Side-chain substitutions in a minibinder against a DUF1795 protein

The binder covered a surface made of a helix, neighbouring strands and several loops on a DUF1795 domain-containing protein from Cyanobacteriota. This surface mixed hydrophobic and charged side chains with exposed backbone. All structures and outcomes described here were computational predictions, untested by experiment.

Target sequence: MATIGAPVIGAPVWTPPAIACEYPGTVEPSRETRRYENTQLGLAFQIPANYRAMGRQGGQVSIMNPSDYLYIQCITQAGYGEGGWFSSLELSLDAVPAGSRGLEQAIRANSTWLDSQIRLVTEGGKEFAVYTYTDMHDEIEIANVAFFTADRRRLVTLSGPQNDPVFQQAIATLELR

Starting binder, 63 residues: MIELKGDLTKEQIKELLEEVKEKYKNKRGAEFWLKLALEYDNKVTYVIIKDNFDFKIIFKKEE

In silico complex, binder last:
Amino acid sequence: MATIGAPVIGAPVWTPPAIACEYPGTVEPSRETRRYENTQLGLAFQIPANYRAMGRQGGQVSIMNPSDYLYIQCITQAGYGEGGWFSSLELSLDAVPAGSRGLEQAIRANSTWLDSQIRLVTEGGKEFAVYTYTDMHDEIEIANVAFFTADRRRLVTLSGPQNDPVFQQAIATLELR
Amino acid sequence: MIELKGDLTKEQIKELLEEVKEKYKNKRGAEFWLKLALEYDNKVTYVIIKDNFDFKIIFKKEE
Repeated sequence: MATIGAPVIGAPVWTPPAIACEYPGTVEPSRETRRYENTQLGLAFQIPANYRAMGRQGGQVSIMNPSDYLYIQCITQAGYGEGGWFSSLELSLDAVPAGSRGLEQAIRANSTWLDSQIRLVTEGGKEFAVYTYTDMHDEIEIANVAFFTADRRRLVTLSGPQNDPVFQQAIATLELR
Repeated sequence: MIELKGDLTKEQIKELLEEVKEKYKNKRGAEFWLKLALEYDNKVTYVIIKDNFDFKIIFKKEE
């Protein structure tokens, strides 16, 4: 009795994980604020006292609603999650490209897709760049403030939705060192 | 549309991140989650980026 060749079993059907993360719902930003300070990035500003700062690789920081913080933790612990998402404030740290002669060149070298106007501002002896762009996903205007670290080896960028009150509060209370 | 099913390696996630940065200019959400996936030990078992730029990522640990 010859068997017809062994059945070919295709790749397993993928199914979602058994545990799905639930987004607990955005909580109201507290009226009370706290000072967020980051000496590595050379900055400080005010955020709602109940907002969380999530440290990222490379000295980057995401500042977000506490519900977003918990949701991200759930997802990264083998949970299920979906959808686009914005933090109120992203702090990034990038190397200054070799040969950059100033903030605009450094910004454009690190963001070759950027075609926005960059406005240079000097206040209190500190130079920084201000620019916006539209995020393609949500068609939301993203505001950016960028400056060099004291040693000028890194570019620090604060970014967030321009119309986010938490982002605006951080920018309005921003202290550069 | 990009859709990947099955266990993704860290190298596949890095390649996807570079494609997202190149193909989907200013895509903060997808970039955020792909970078986060590189920072954690969890397995990524599903990624979709739709033409409307919606994004979904699924983490899973081995049982």

The binder's second helix lay against target Arg56, Ile72, Ile75 and Thr76, its loops reached Trp113, Met136 and His137, and its third strand ran beside Tyr80 and Glu82. Each design was made from, and compared with, the best one so far, called the parent sequence. All substitutions were in the binder.

1. Lys35 to Arg was expected to leave affinity about the same, and the parent sequence stayed. In the second helix, lysine had only grazed target Arg56, whereas arginine rested against Arg56 and hydrogen-bonded to Gln60. The binder also shifted, and its gains and losses may have cancelled out.

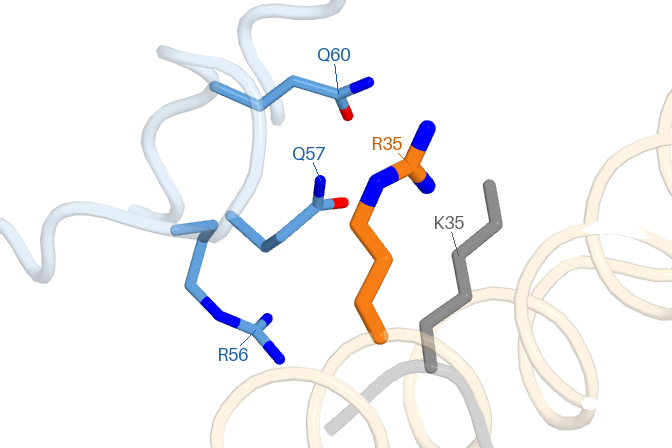
Lys35 to Arg, with the old side chain gray, the new one orange, and target Arg56, Gln57 and Gln60 blue. Throughout, dashed lines are the polar contacts of just the one model drawn; some don't hold up in repeat predictions, and the text doesn't count them.

2. Together, Lys25 to Trp and Thr45 to Phe were expected to reduce affinity. The loop lysine had lain against target Trp113 and hydrogen-bonded to its backbone, while Thr45, in the second strand, had brushed target Trp14. The design could not be placed reliably, perhaps because of the added bulk.

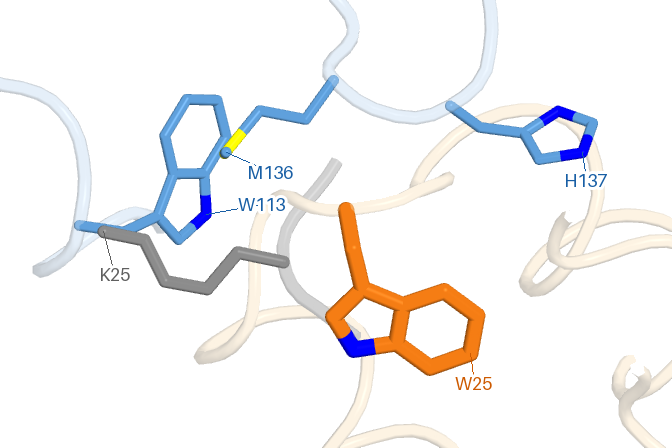
Lys25 to Trp beside target Trp113, Met136 and His137.

3. Pairing Thr45 to Tyr with Phe53 to Tyr reduced the expected affinity. Thr45 had made little contact, but loop residue Phe53 had leaned on target Met136 and His137. No dependable binding geometry emerged, and neither substitution could be singled out.

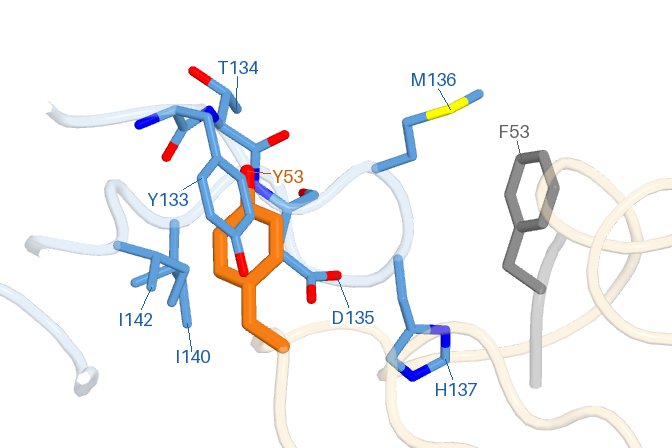
Phe53 to Tyr, overlaid on the parent pose, near target Met136 and His137.

4. Phe53 to Gly was expected to enhance affinity greatly, and this design became the parent sequence. Glycine gave up the contacts with target His137 and scarcely reached Met136. Elsewhere, binder Arg28 gained hydrogen bonds to target Ser159 and the Ser88 backbone, and binder Phe32 met target Phe86. Removing the ring, or making the loop more flexible, probably let the second helix settle more favourably.

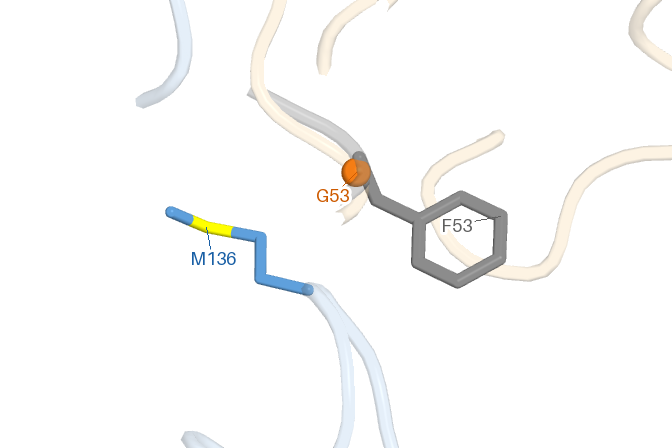
Phe53 to Gly near target Met136, with the old binder overlaid on the new pose.

5. Phe32 to Glu, Glu39 to Arg and Asp54 to Pro were together expected to reduce affinity sharply. On the second helix, Phe32 had contacted target Arg56, Ile72 and Phe86, and Glu39 had formed a salt bridge with Arg56; loop residue Asp54 had no steady partner. The new complex was uncertain, but burying a charge, facing one arginine with another or stiffening the loop could each have contributed.

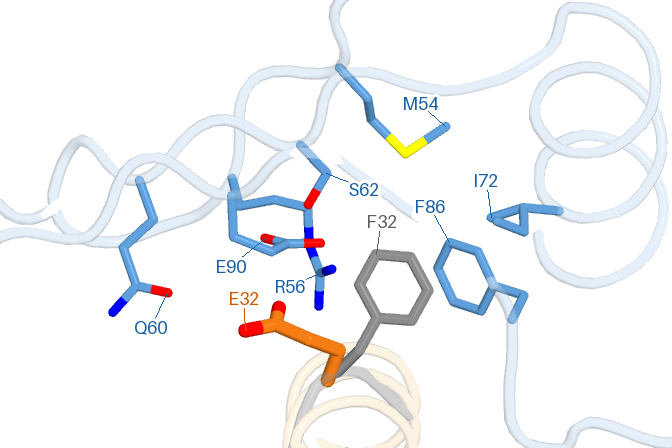
Phe32 to Glu, overlaid on the parent pose, among target Arg56, Ile72 and Phe86.

6. With Arg28 to Tyr and Ile57 to Asn, a large reduction in affinity was expected. Arg28, in the second helix, had touched target Ile142 besides bonding to Ser88 and Ser159. Ile57, in the third strand, had paired backbone to backbone with target Gly83. Both attachments may have suffered, although the model gave no reliable placement to examine.

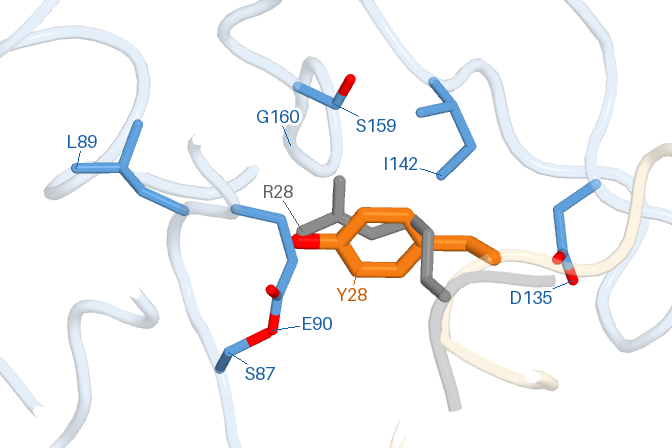
Arg28 to Tyr near target Glu90, Ile142 and Ser159.

7. Lys25 to Ala combined with Arg28 to Ala was expected to reduce affinity greatly. Ala25 hardly reached target Trp113, against which lysine had rested. Ala28 lost the arginine's contacts and merely brushed target Asp135. The binder shifted, suggesting that the short side chains could not hold this end of the interface.

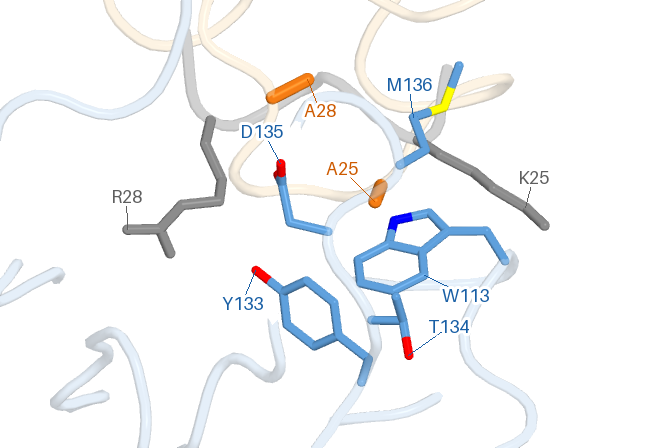
Arg28 to Ala and Lys25 to Ala near target Trp113 and Asp135, with the old binder overlaid on the new pose.

8. Lys61 to Glu and Glu62 to Pro were expected to enhance affinity, and both were carried forward. The C-terminal lysine had only skimmed target Ala78, Gly79 and Tyr80, and Glu62 had lacked a steady contact. Both new residues lay against Tyr80, and Pro62 also met target Ala18. A stiffer, better seated tail may explain their joint effect.

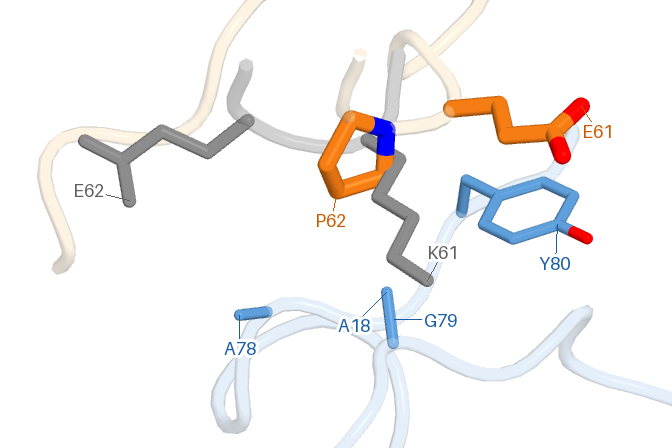
Lys61 to Glu and Glu62 to Pro beside target Ala18 and Tyr80.

9. Arg28 to Tyr, on its own, was expected to reduce affinity. Tyrosine kept a hydrogen bond to the target's Ser88 backbone and contacted Ser87, Ile142 and Pro161, but lost the bond to Ser159. Extra packing apparently did not replace arginine's charge and its ability to donate several hydrogen bonds.

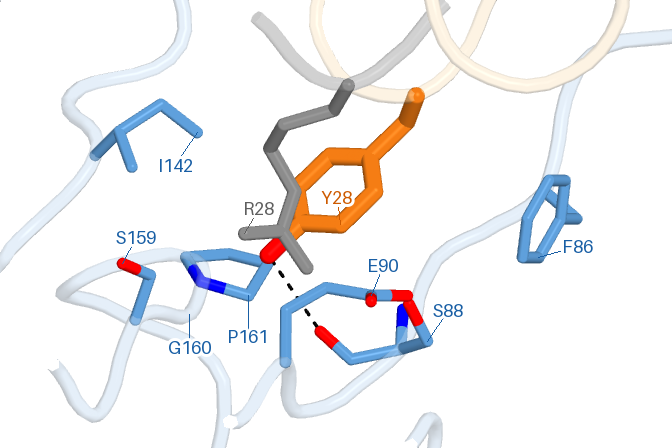
Arg28 to Tyr among target Ser88, Ile142, Ser159 and Pro161.

10. Lys35 to Arg with Leu36 to Arg brought a steep reduction in expected affinity. Lys35 had been peripheral, whereas its helix neighbour Leu36 had sat against target Arg56 and Thr76. No trustworthy complex resulted. Since Lys35 to Arg had been neutral in an earlier background, a positive charge at position 36, beside target Arg56, was the likelier cause.

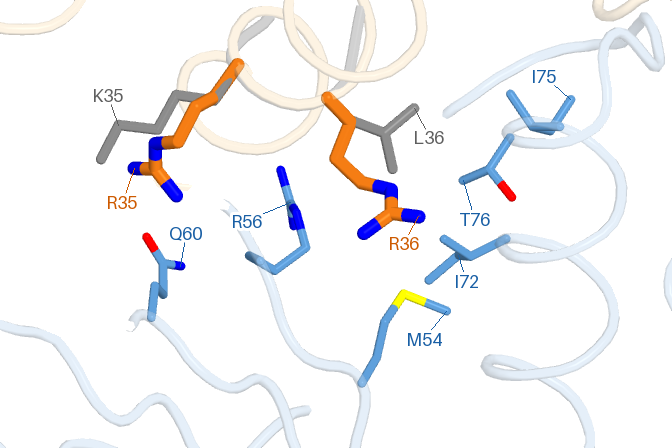
Leu36 to Arg and Lys35 to Arg, overlaid on the parent pose, near target Arg56, Gln60 and Thr76.

11. Three loop substitutions, Lys25 to Ser, Asn42 to Leu and Phe55 to Asp, were expected to enhance affinity and entered the parent sequence. Ser25 still touched target Trp113, while a backbone hydrogen bond with target Met136 passed from binder position 25 to Asn26, which also engaged target Tyr133 and Thr134. Leu42 traded a hydrogen bond to the target's Ile75 backbone for packing against Thr76. Asp55 gave up the ring's contacts with target Gly84 and Trp85. The rearranged loop contacts and the hydrophobic leucine may both have helped, but no substitution was tested alone.

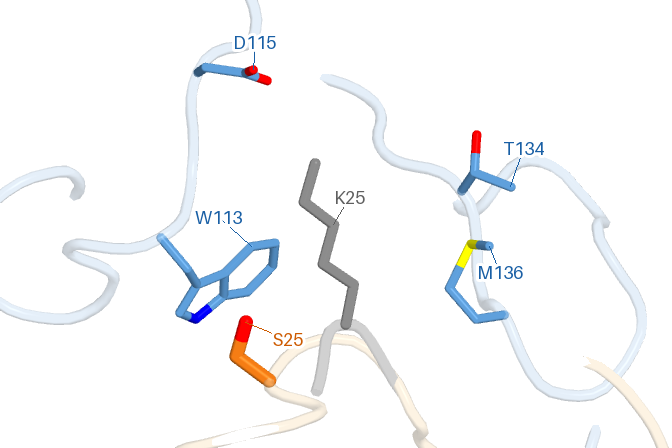
Lys25 to Ser near target Trp113, Thr134 and Met136.

12. After Ser25 to Pro, Asn26 to Arg and Ile58 to Glu, expected affinity was essentially unchanged, so the parent sequence was retained. Pro25 still met target Trp113. Arg26 kept the contacts with target Tyr133 and Met136 and reached Trp113, but lost the bond to Thr134. In the third strand, Glu58 largely withdrew from target Glu82, which binder Phe59 now touched. These exchanges seemed to balance.

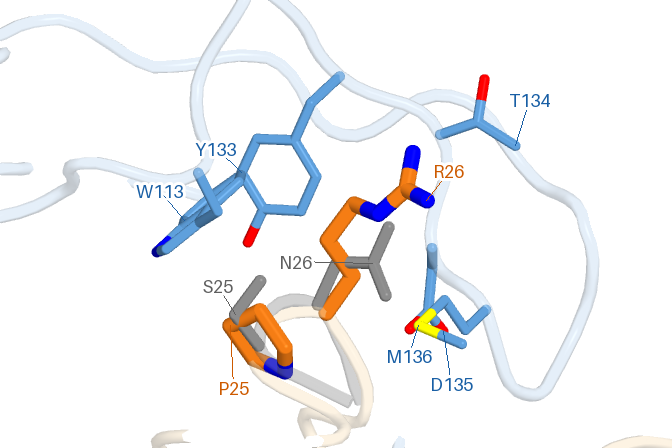
Asn26 to Arg and Ser25 to Pro beside target Trp113, Tyr133 and Met136.

13. Leu36 to Asn was expected to reduce affinity severely. Leucine had fitted among target Arg56, Ile72 and Thr76, and with asparagine the binder's position became uncertain. Together with design 10, this suggested that the site needed a hydrophobic side chain.

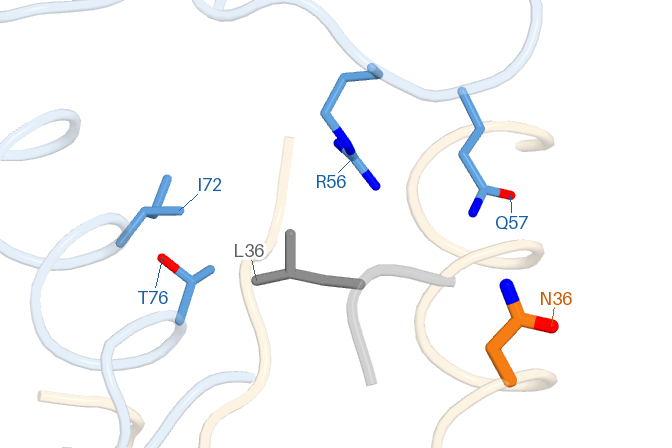
Leu36 to Asn, overlaid on the parent pose, among target Arg56, Ile72 and Thr76.

14. For Arg28 to Leu, reduced affinity was expected. Leucine contacted target Trp85, Glu90 and Pro161 and made a backbone bond with Phe86, but the bonds to Ser88 and Asp135 disappeared. Binder Asn26 also lost its bonds to target Thr134 and Met136. Again, packing appeared to be a poor exchange for the polar network.

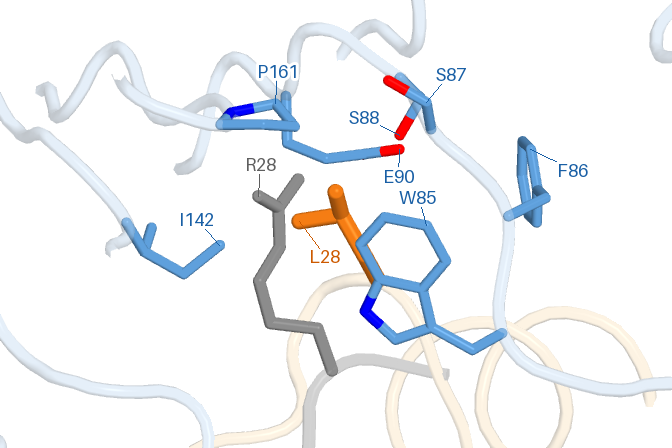
Arg28 to Leu among target Trp85, Phe86, Glu90 and Pro161.

15. Lys27 to Ser, Asp55 to Gln and Ile58 to Asn were jointly expected to reduce affinity. Loop residue 27 lost its packing against target Met136, residue 58 loosened from target Glu82, and residue 55 remained marginal. Binder Gly53 also lost a backbone bond with Met136. A new salt bridge from binder Lys56 to target Glu82 apparently did not compensate.

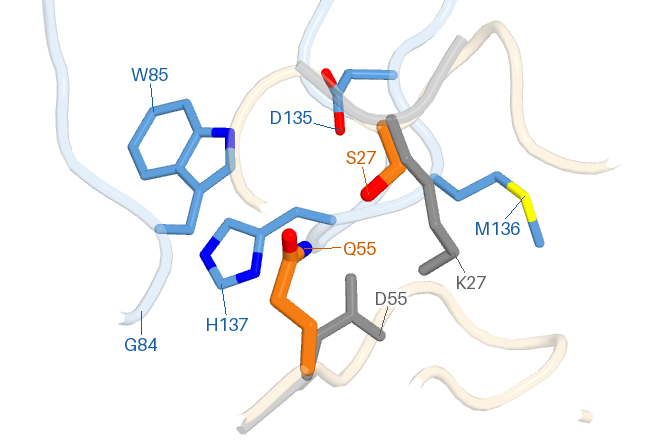
Asp55 to Gln and Lys27 to Ser near target Gly84, Trp85, Asp135 and Met136.

16. Phe59 to Pro was expected to reduce affinity greatly. In the third strand, phenylalanine had rested on target Ile75 and paired with the Gly81 backbone. Proline made no lasting contact, and binder Lys56 and Ile58 lost their packing against target Glu82. Lacking both an aromatic ring and an amide hydrogen, proline probably disrupted packing and strand pairing together.

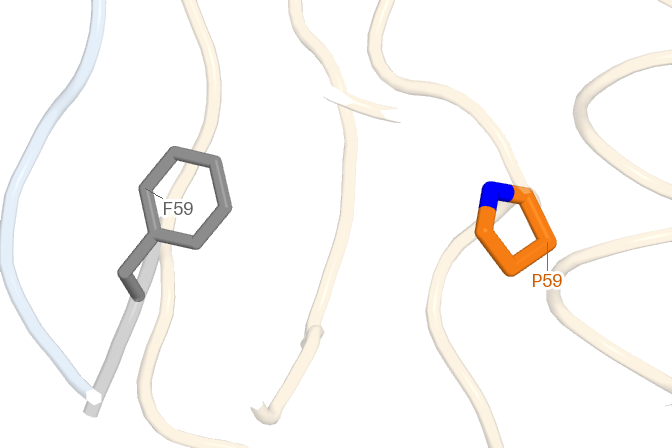
Phe59 to Pro, with the old binder overlaid on the new pose.

Design 11 was the best overall. It carried Lys25 to Ser, Asn42 to Leu, Phe53 to Gly, Phe55 to Asp, Lys61 to Glu and Glu62 to Pro. Together these were expected to enhance affinity greatly over the start, and the interface was modelled with confidence.

Final binder: MIELKGDLTKEQIKELLEEVKEKYSNKRGAEFWLKLALEYDLKVTYVIIKDNGDDKIIFKEPE

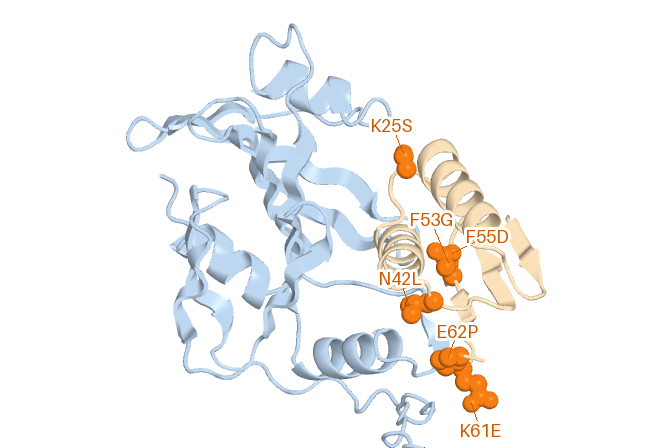
The final complex, with the target pale blue, the binder pale orange and the substituted side chains as orange spheres.

The predictions favoured a binder with a hydrophobic helix face, here Phe32, Trp33, Leu36 and Tyr40 with nearby Leu42, covering target Ile72, Ile75, Thr76 and Phe86. At its edge, binder Glu39 paired with target Arg56. Arginine was preferred at binder position 28, where it bonded to the target's Ser88 backbone. Backbone pairing also carried the interface, joining binder Ile57 and Phe59 to target Gly83 and Gly81, and binder Asn26 and Gly53 to target Met136. Glycine was strongly favoured over phenylalanine at 53, and Glu61 and Pro62 were favoured as a pair. The predictions argued against polar or charged residues at 36, tyrosine or leucine at 28, and proline at 59, and, less certainly, against an acid at 32 or a base at 39.